User: The target is a sporulation protein from a Lachnospiraceae bacterium, or possibly one domain of it: MKRKPISYVSEHFNLPQDIINGACIVTSYGNRYVYIENYKGIMEYTDDFIRIQGKNCKVLIKGKSLSIYYYGDNDMRVDGKIESVNYTI

The starting binder is a nanobody: QVQLQESGGGLVQAGGSLRLSCAASGRTSYILTMGWFRQAPGKEREFVAAIDRKRGSTKYVDSVKGRFTISRDNSKNTVYLEMNSLKPEDTAVYYCGAVHSSLLDDLTPEEINYWGQGTQVTVSS

The predicted pose of the binder on its target:
């Protein structure tokens, strides 16, 4: 399936296409939920933290009452009282 | 707390088939992957097959590819292992395992969060 939003972003921000297409994209909606795109999978899932594997980094979401609302082949959504979103290698 | 209950083991002649089931109960919403391991006498427990419960992707050890099929029924919190064309070397105790991870690569016994008690599969020649 063609990912028009990713192509649109690279055209407007003059970013290298291979970085955009491979990068983990994290979108926060306040402190209530987080969307993650271009992820590989979930490394660990608890009430207090969720560790997500990307291609070149890991995303650690910490908070309270965390749950994975859904996770698909290429995107996922985390709900809860989000306290931090950290990138690690 | 998660409990795993295996069933479906038994004695079968070479070339035969068995279907194993593993029902999960308790706090299962955090279980992202379930799978099967096996342990023959005098051997270490080895990976057989796993399935990501949401995405449905699967992984098999090479020695069972084409003969074994893992599947799931999420409405029953159950995974199945359909074993066809069974060989004497498939004889082992088969264990159901469950983990909080959706990654199927490099699953080892040490990474499994919950184990069942095992079910014996014996394949005679």
């Amino acid at each position: 399936m063609k990912r028009k939003p990713i192509s649109y972003v690279s055209e407007h921000f003059n970013l290298p296409q291979d970085i955009i297409n491979g990068a983990c994209i994290v979108t926060s909606y306040g402190n209530r939920y987080v969307y993650i795109e271009n992820y590989k999978g979930i490394m660990e899932y608890t009430d207090d933290f969720i560790r997500i594997q990307g291609k070149n980094c890991k995303v650690l979401i910490k908070g309270k009452s965390l749950s994975i609302y859904y996770y698909g082949d290429n995107d996922m959504r985390v709900d809860g009282k989000i306290e931090s979103v950290n990138y690690t290698i | 707390q998660v409990q795993l209950q295996e069933s479906g083991g038994g004695l079968v002649q070479a070339g035969g088939s068995l279907r194993l089931s593993c029902a999960a109960s308790g706090r299962t919403s955090y279980i992202l992957t379930m799978g099967w391991f096996r342990q023959a006498p005098g051997k270490e427990r080895e990976f057989v097959a796993a399935i990501d419960r949401k995405r449905g992707s699967t992984k098999y050890v090479d020695s069972v590819k084409g003969r074994f099929t893992i599947s799931r029924d999420n409405s029953k919190n159950t995974v199945y292992l359909e074993m066809n064309s069974l060989k004497p070397e498939d004889t082992a105790v088969y264990y159901c395992g469950a983990v909080h991870s959706s990654l199927l690569d490099d699953l080892t016994p040490e990474e499994i969060n919950y184990w069942g008690q095992g079910t014996q599969v014996t394949v005679s020649s």

Where do they meet?

Reply: The site consists mainly of the target's strand residues Lys40 to Tyr45 and Ser67 to Tyr71, with adjoining loops. The nanobody reaches it with its three binding loops: CDR1 lies near target Tyr45 and Asp47, CDR2 against Tyr71, and CDR3 along Gly41 to Met43. Numbering is sequential along each chain, not by an antibody scheme.

The structures are predictions, and every effect on binding comes from a calculated interface score rather than an experiment. Each mutant is compared with the reference, the best design up to that point.

User: What happens with Y30G in CDR1 and R55L in CDR2?

Reply: This mutant scores far below the starting design. Binder Tyr30 originally rests against target Tyr45, Thr46 and Asp47 and hydrogen-bonds to Asp47, while binder Arg55 bonds to the target's Lys40 backbone and lies against Tyr71 and Gly72. Neither new side chain can donate a hydrogen bond, but the mutant has no reliable placement, and the two effects cannot be separated.

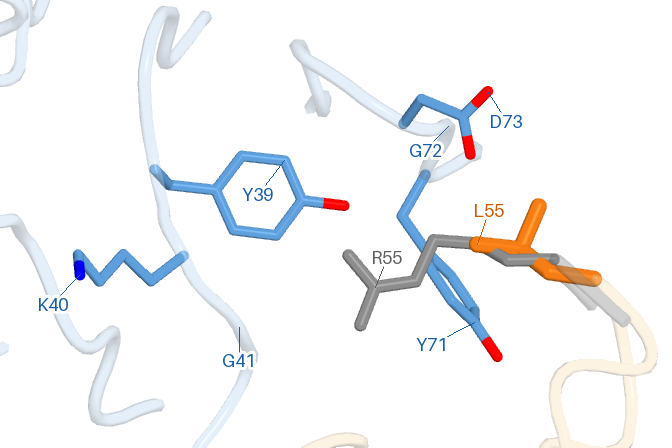
R55L near target Lys40, Tyr71 and Gly72, with the old side chain gray, the new one orange and target residues blue. Each close-up shows one of several predicted models, with close polar atoms joined by dashes; the text follows the consensus of the predictions, so the two can differ.

User: And L32T, in CDR1?

Reply: The calculation strongly disfavors it. Binder Leu32 nestles among target Ile42, Tyr45 and Tyr71. Threonine is shorter and more polar, so it probably fills this hydrophobic patch poorly, and no dependable binding mode emerges.

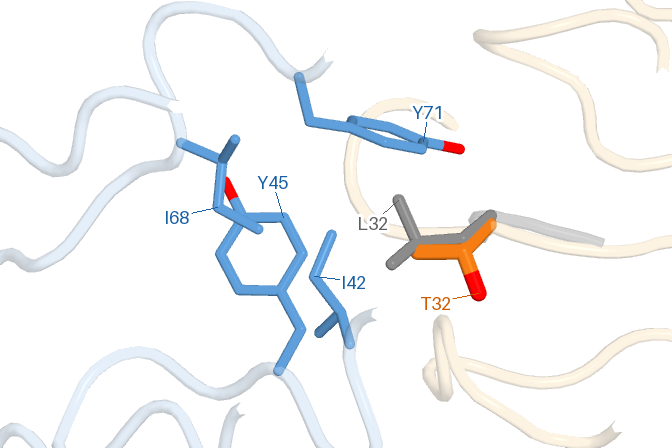
L32T overlaid on the earlier pose, with target Ile42, Tyr45 and Tyr71.

User: How about L103I in CDR3?

Reply: It scores level with the reference and is not kept. Like the leucine, binder Ile103 covers target Gly41 and Met43, and it also reaches Ile42. Elsewhere, binder Arg55 loses its bond to the target's Lys40 backbone. Either aliphatic shape appears acceptable here.

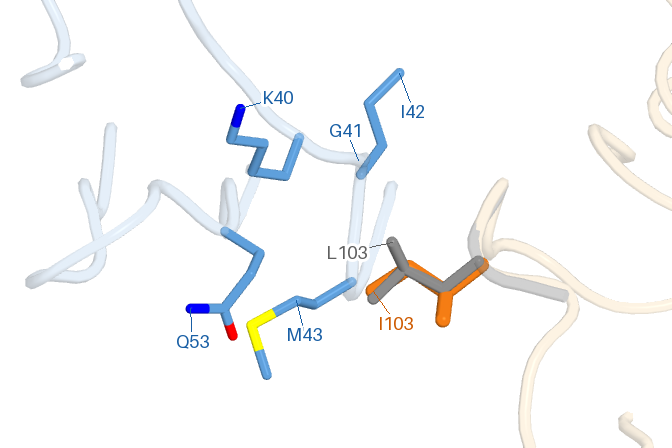
L103I beside target Gly41, Ile42 and Met43.

User: What does S101N do in the same loop?

Reply: It is inferior by the score. Binder Ser101 hydrogen-bonds to the backbone of target Ile42 and touches Met43. The larger asparagine may not fit so close to the strand, though the predicted pose is too uncertain to show that.

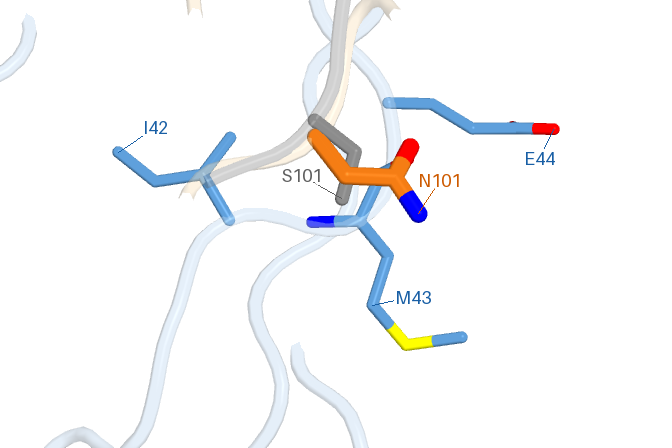
S101N near target Ile42, Met43 and Glu44.

User: And its neighbor, H100N?

Reply: The calculation favors it, so it becomes the reference. Binder His100 only grazes target Ile42 through Tyr45, whereas Asn100 hydrogen-bonds to the Tyr45 backbone, including through its own main chain. Replacing the ring may let CDR3 settle against the strand edge. The gain comes even though binder Arg55 loses its bond to target Lys40.

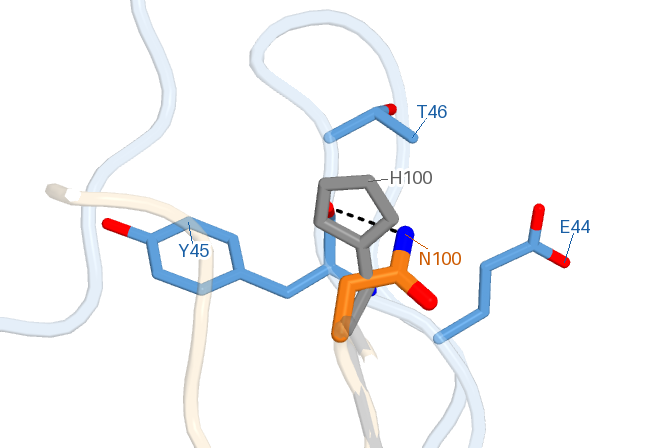
H100N alongside target Glu44, Tyr45 and Thr46.

User: Back in CDR1, what about R27L?

Reply: The score is essentially unchanged, and the arginine stays. Binder Arg27 forms a salt bridge with target Asp47 in the starting design but only brushes it in the current reference. Leu27 makes no lasting contact, so there seems to be little to lose or gain.

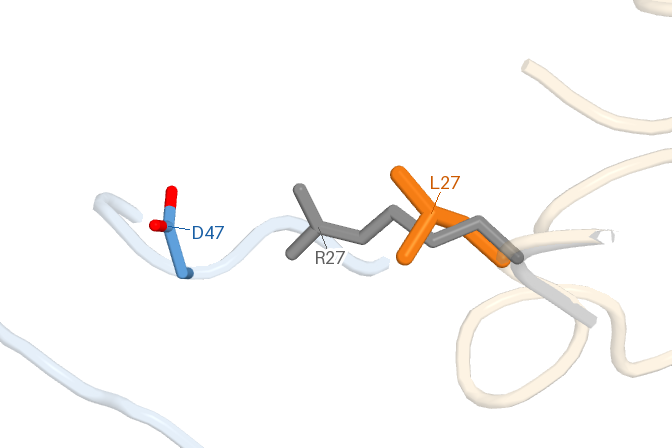
R27L with target Asp47.

User: How does D52G in CDR2 fare together with N100R?

Reply: The pair scores below the reference. Binder Arg100 keeps the bonding to the target's Tyr45 backbone, lies against Tyr45 and Thr46, and adds a salt bridge with Glu44. However, glycine gives up binder Asp52's hydrogen bond and packing with target Tyr71, and binder Arg55 comes away from Tyr71 and Gly72. The weaker CDR2 contact plausibly outweighs the new salt bridge, but neither edit is tested alone.

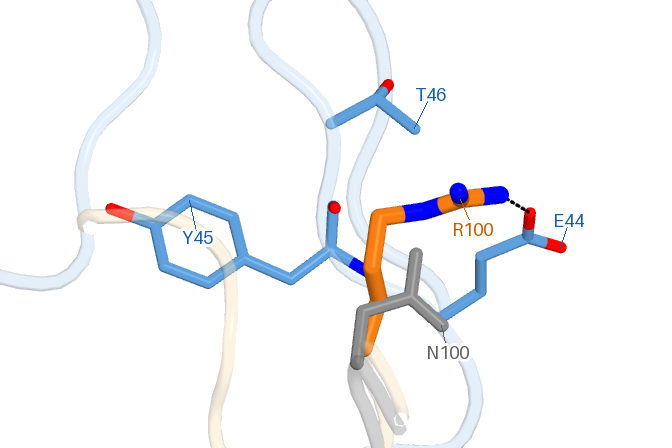
N100R beside target Glu44, Tyr45 and Thr46.

User: What about Y30A by itself?

Reply: The calculation disfavors it. Binder Tyr30 spans target Tyr45, Thr46 and Asp47, while alanine reaches only Tyr45. A methyl group probably covers too little of this surface.

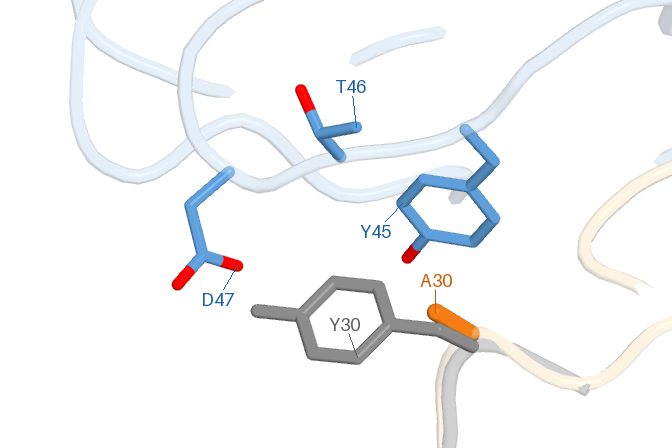
Y30A with target Tyr45, Thr46 and Asp47.

User: What if K54G in CDR2 is combined with S101D and S102G?

Reply: That mutant is far inferior by the score and cannot be placed with confidence. In the reference, binder Lys54 leans on target Tyr71, both serines bond to the target's Ile42 backbone, and Ser102 also touches Ile42 and Tyr71. The glycines remove side chains and add flexibility, while aspartate brings negative charge near target Glu44. Any of these could contribute.

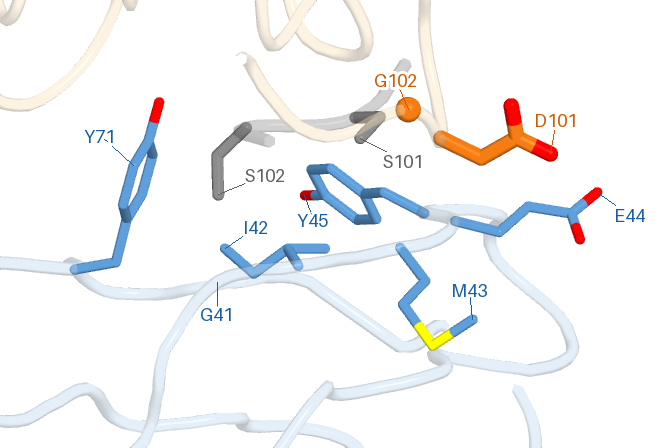
S101D and S102G overlaid on the earlier pose, with target Ile42, Met43, Glu44 and Tyr71.

User: And S29K in CDR1?

Reply: It scores above the reference and replaces it. Binder Ser29 just skims target Tyr45, and the longer lysine adds only glancing contact with Leu66 and Ser67. These contacts do not explain the gain, although a positive charge may suit the neighborhood of target Asp47.

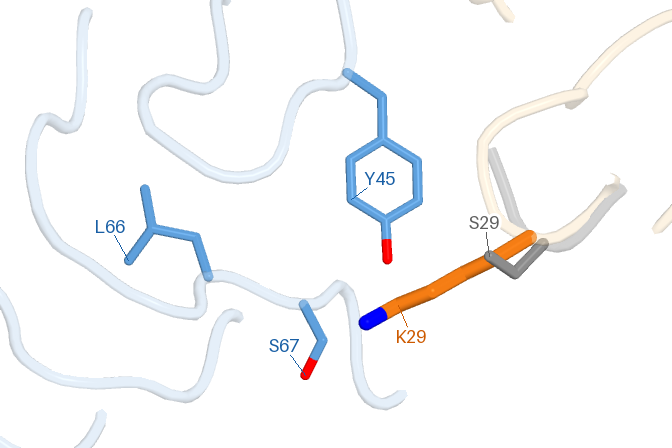
S29K near target Tyr45, Leu66 and Ser67.

User: What comes of Y30N with K54R?

Reply: This mutant is superior by the score, and both edits carry forward. Binder Asn30 retains contact with target Tyr45 and Thr46 but gives up Asp47. Binder Lys29 now forms a salt bridge with that aspartate and bonds to the target's Leu66 backbone. In CDR2, Arg54 still lies against target Tyr71 and adds a hydrogen bond to the Ile68 backbone, while binder Arg55 gains a salt bridge with target Asp73.

The smaller residue at 30 may make room for the lysine, and arginine offers more hydrogen-bond donors at 54. The credit belongs to the pair.

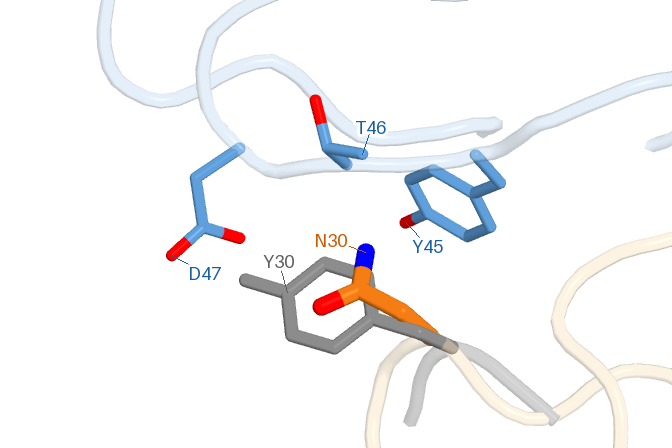
Y30N beside target Tyr45, Thr46 and Asp47.

User: What about N100S?

Reply: The calculation rates it about even with the reference, which keeps Asn100. Binder Ser100 preserves the packing and backbone hydrogen bonds with target Tyr45, losing only the contact with Glu44. This suggests that pairing with the strand matters more than the amide itself.

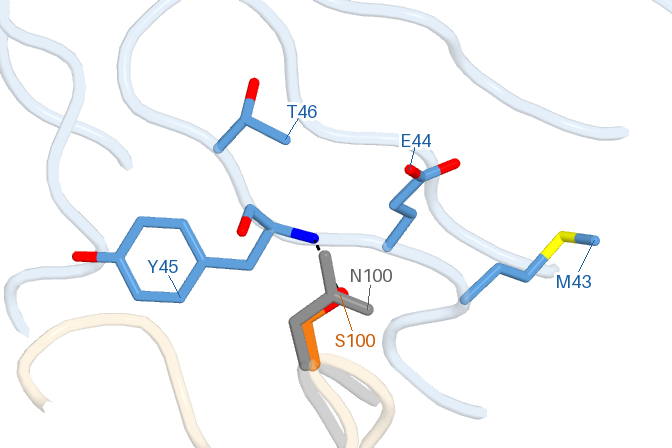
N100S alongside target Glu44 and Tyr45.

User: And T33I in CDR1, with V99T and S102N in CDR3?

Reply: Together they are favored by the calculation, and all three enter the reference. Binder Asn102 keeps the serine's bonds to the target's Ile42 backbone and its contact with Ile42 and Tyr71, and adds a hydrogen bond to Tyr39. Binder positions 33 and 99 have no persistent target contact before or after. The new bond is the visible explanation, but the other edits could help by shaping the loops.

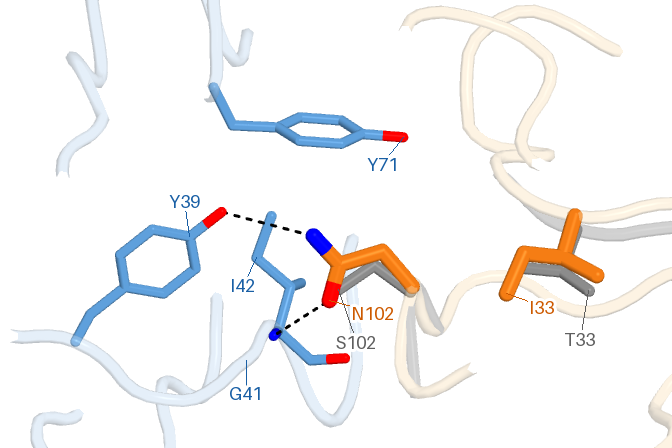
S102N and T33I, with target Tyr39, Ile42 and Tyr71.

User: How do R54Y and L103H fare?

Reply: They score far below the reference. Binder Arg54 had bonded to the target's Ile68 backbone and rested on Tyr71, while binder Leu103 covered target Gly41 and Met43. Tyrosine may be unable to reproduce that bond, and polar histidine may suit the methionine poorly. With no trustworthy pose, both explanations remain guesses.

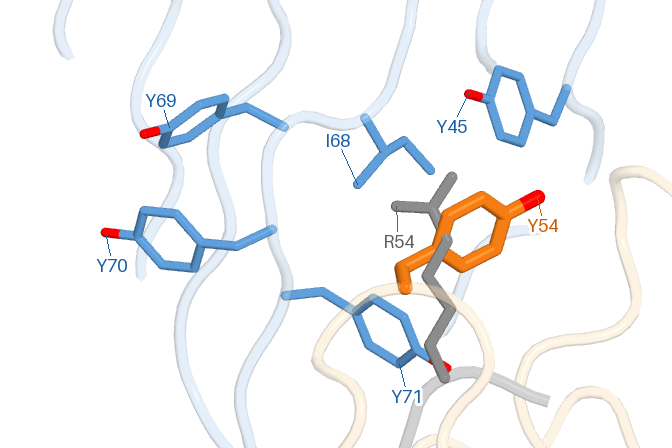
R54Y near target Ile68, Tyr69 and Tyr71.

User: What about K29P, L32F and D52G together?

Reply: The calculation heavily disfavors them and finds no convincing arrangement of the complex. Proline cannot make binder Lys29's salt bridge to target Asp47 or its bond to Leu66. Phenylalanine may crowd Leu32's place among target Ile42, Tyr45 and Tyr71, and glycine lacks the Asp52 side chain that engages Tyr71. Their separate costs are unknown.

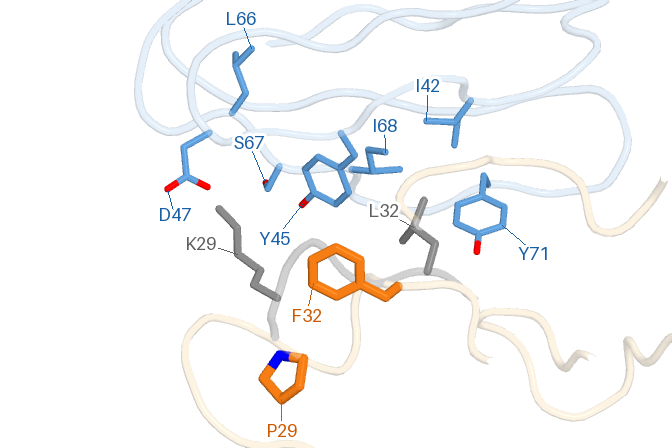
K29P and L32F overlaid on the earlier pose, with target Ile42, Tyr45, Asp47, Leu66 and Tyr71.

User: What does L32T do in the current reference?

Reply: Again it is far inferior by the score, and the binder's placement is uncertain. The interactions gained elsewhere apparently cannot replace binder Leu32's hydrophobic contact with target Ile42, Tyr45 and Tyr71.

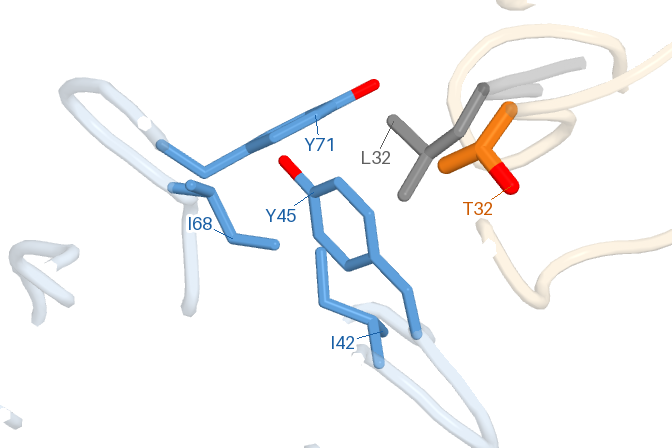
L32T among target Ile42, Tyr45, Ile68 and Tyr71.

User: And N100V with N102R?

Reply: This mutant falls far below the reference in score. Binder Val100 and Arg102 keep their main-chain pairing with target Tyr45 and Ile42, respectively, but the other hydrogen bonding at both positions goes, including the bond to target Tyr39. Val100 also stops packing against Tyr45. Elsewhere, binder Ser101 and Arg55 lose their bonds to the backbones of target Ile42 and Gly72. Main-chain pairing alone seems insufficient, though neither edit can be singled out.

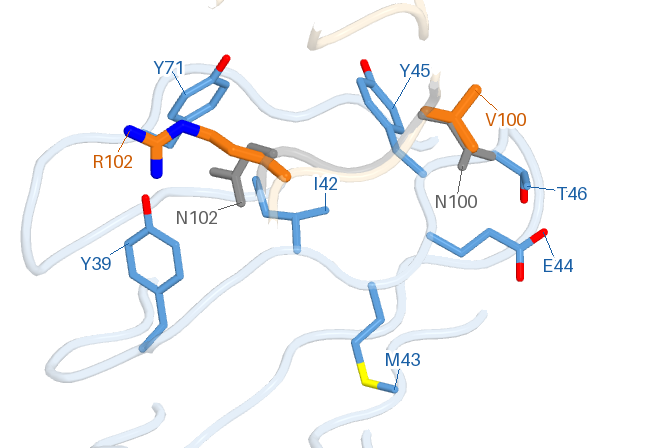
N100V and N102R with target Tyr39, Ile42, Glu44, Tyr45 and Tyr71.

User: What happens with D52T and N102K?

Reply: They are sharply disfavored by the calculation, and the modelled pose is unreliable. Binder Asp52 and Asn102 both normally contact target Tyr71, with Asp52 hydrogen-bonding to it and Asn102 to Tyr39 and Ile42. Threonine may reach the tyrosine poorly, and lysine may be too long for its spot, but the effects are entangled.

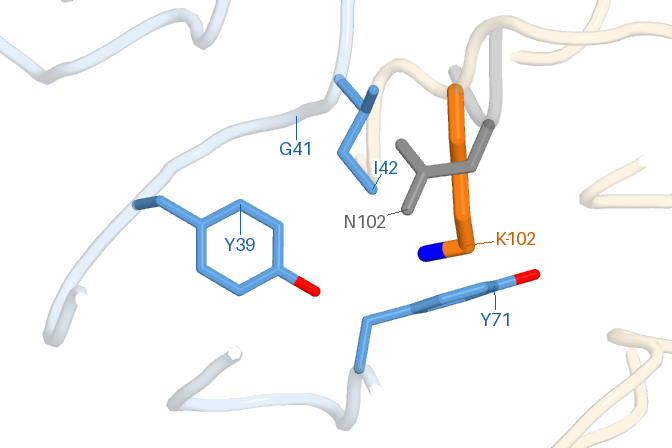
N102K near target Tyr39, Ile42 and Tyr71.

User: Which design is best overall?

Reply: It is the one carrying S29K, Y30N, T33I, K54R, V99T, H100N and S102N. It scores far above the start, with a confidently predicted interface, although real binding remains untested.

Its sequence is: QVQLQESGGGLVQAGGSLRLSCAASGRTKNILIMGWFRQAPGKEREFVAAIDRRRGSTKYVDSVKGRFTISRDNSKNTVYLEMNSLKPEDTAVYYCGATNSNLLDDLTPEEINYWGQGTQVTVSS

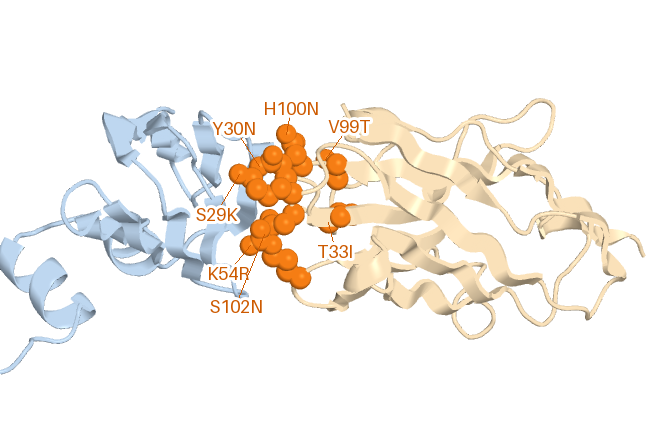
The final complex, with the target pale blue, the binder pale orange and side chains that differ from the start as orange spheres.

User: So what does this target want from a binder?

Reply: The predictions favor a hydrophobic anchor surrounded by hydrogen bonds, many to the target's backbone. The best-supported anchor is binder Leu32, set among target Ile42, Tyr45 and Tyr71.

Along the target strand from Gly41 to Tyr45, they favor small polar residues in CDR3: asparagine or serine at 100, serine at 101, and asparagine at 102, where it reaches target Tyr39. Leucine or isoleucine at 103 covers target Met43.

Around target Tyr71, the favored design has Asp52 to accept a hydrogen bond, Arg54 to reach the Ile68 backbone and Arg55 to pair with Asp73. In CDR1, Lys29 pairs with target Asp47, while Asn30 covers Tyr45 and Thr46. Much of this evidence comes from combined edits, and binder position 27 appears tolerant where tested.

The predictions argue most directly against threonine at 32, alanine at 30 and asparagine at 101. More tentatively, they advise against replacing Asp52, putting long basic side chains at 102, or stripping interface positions to glycine.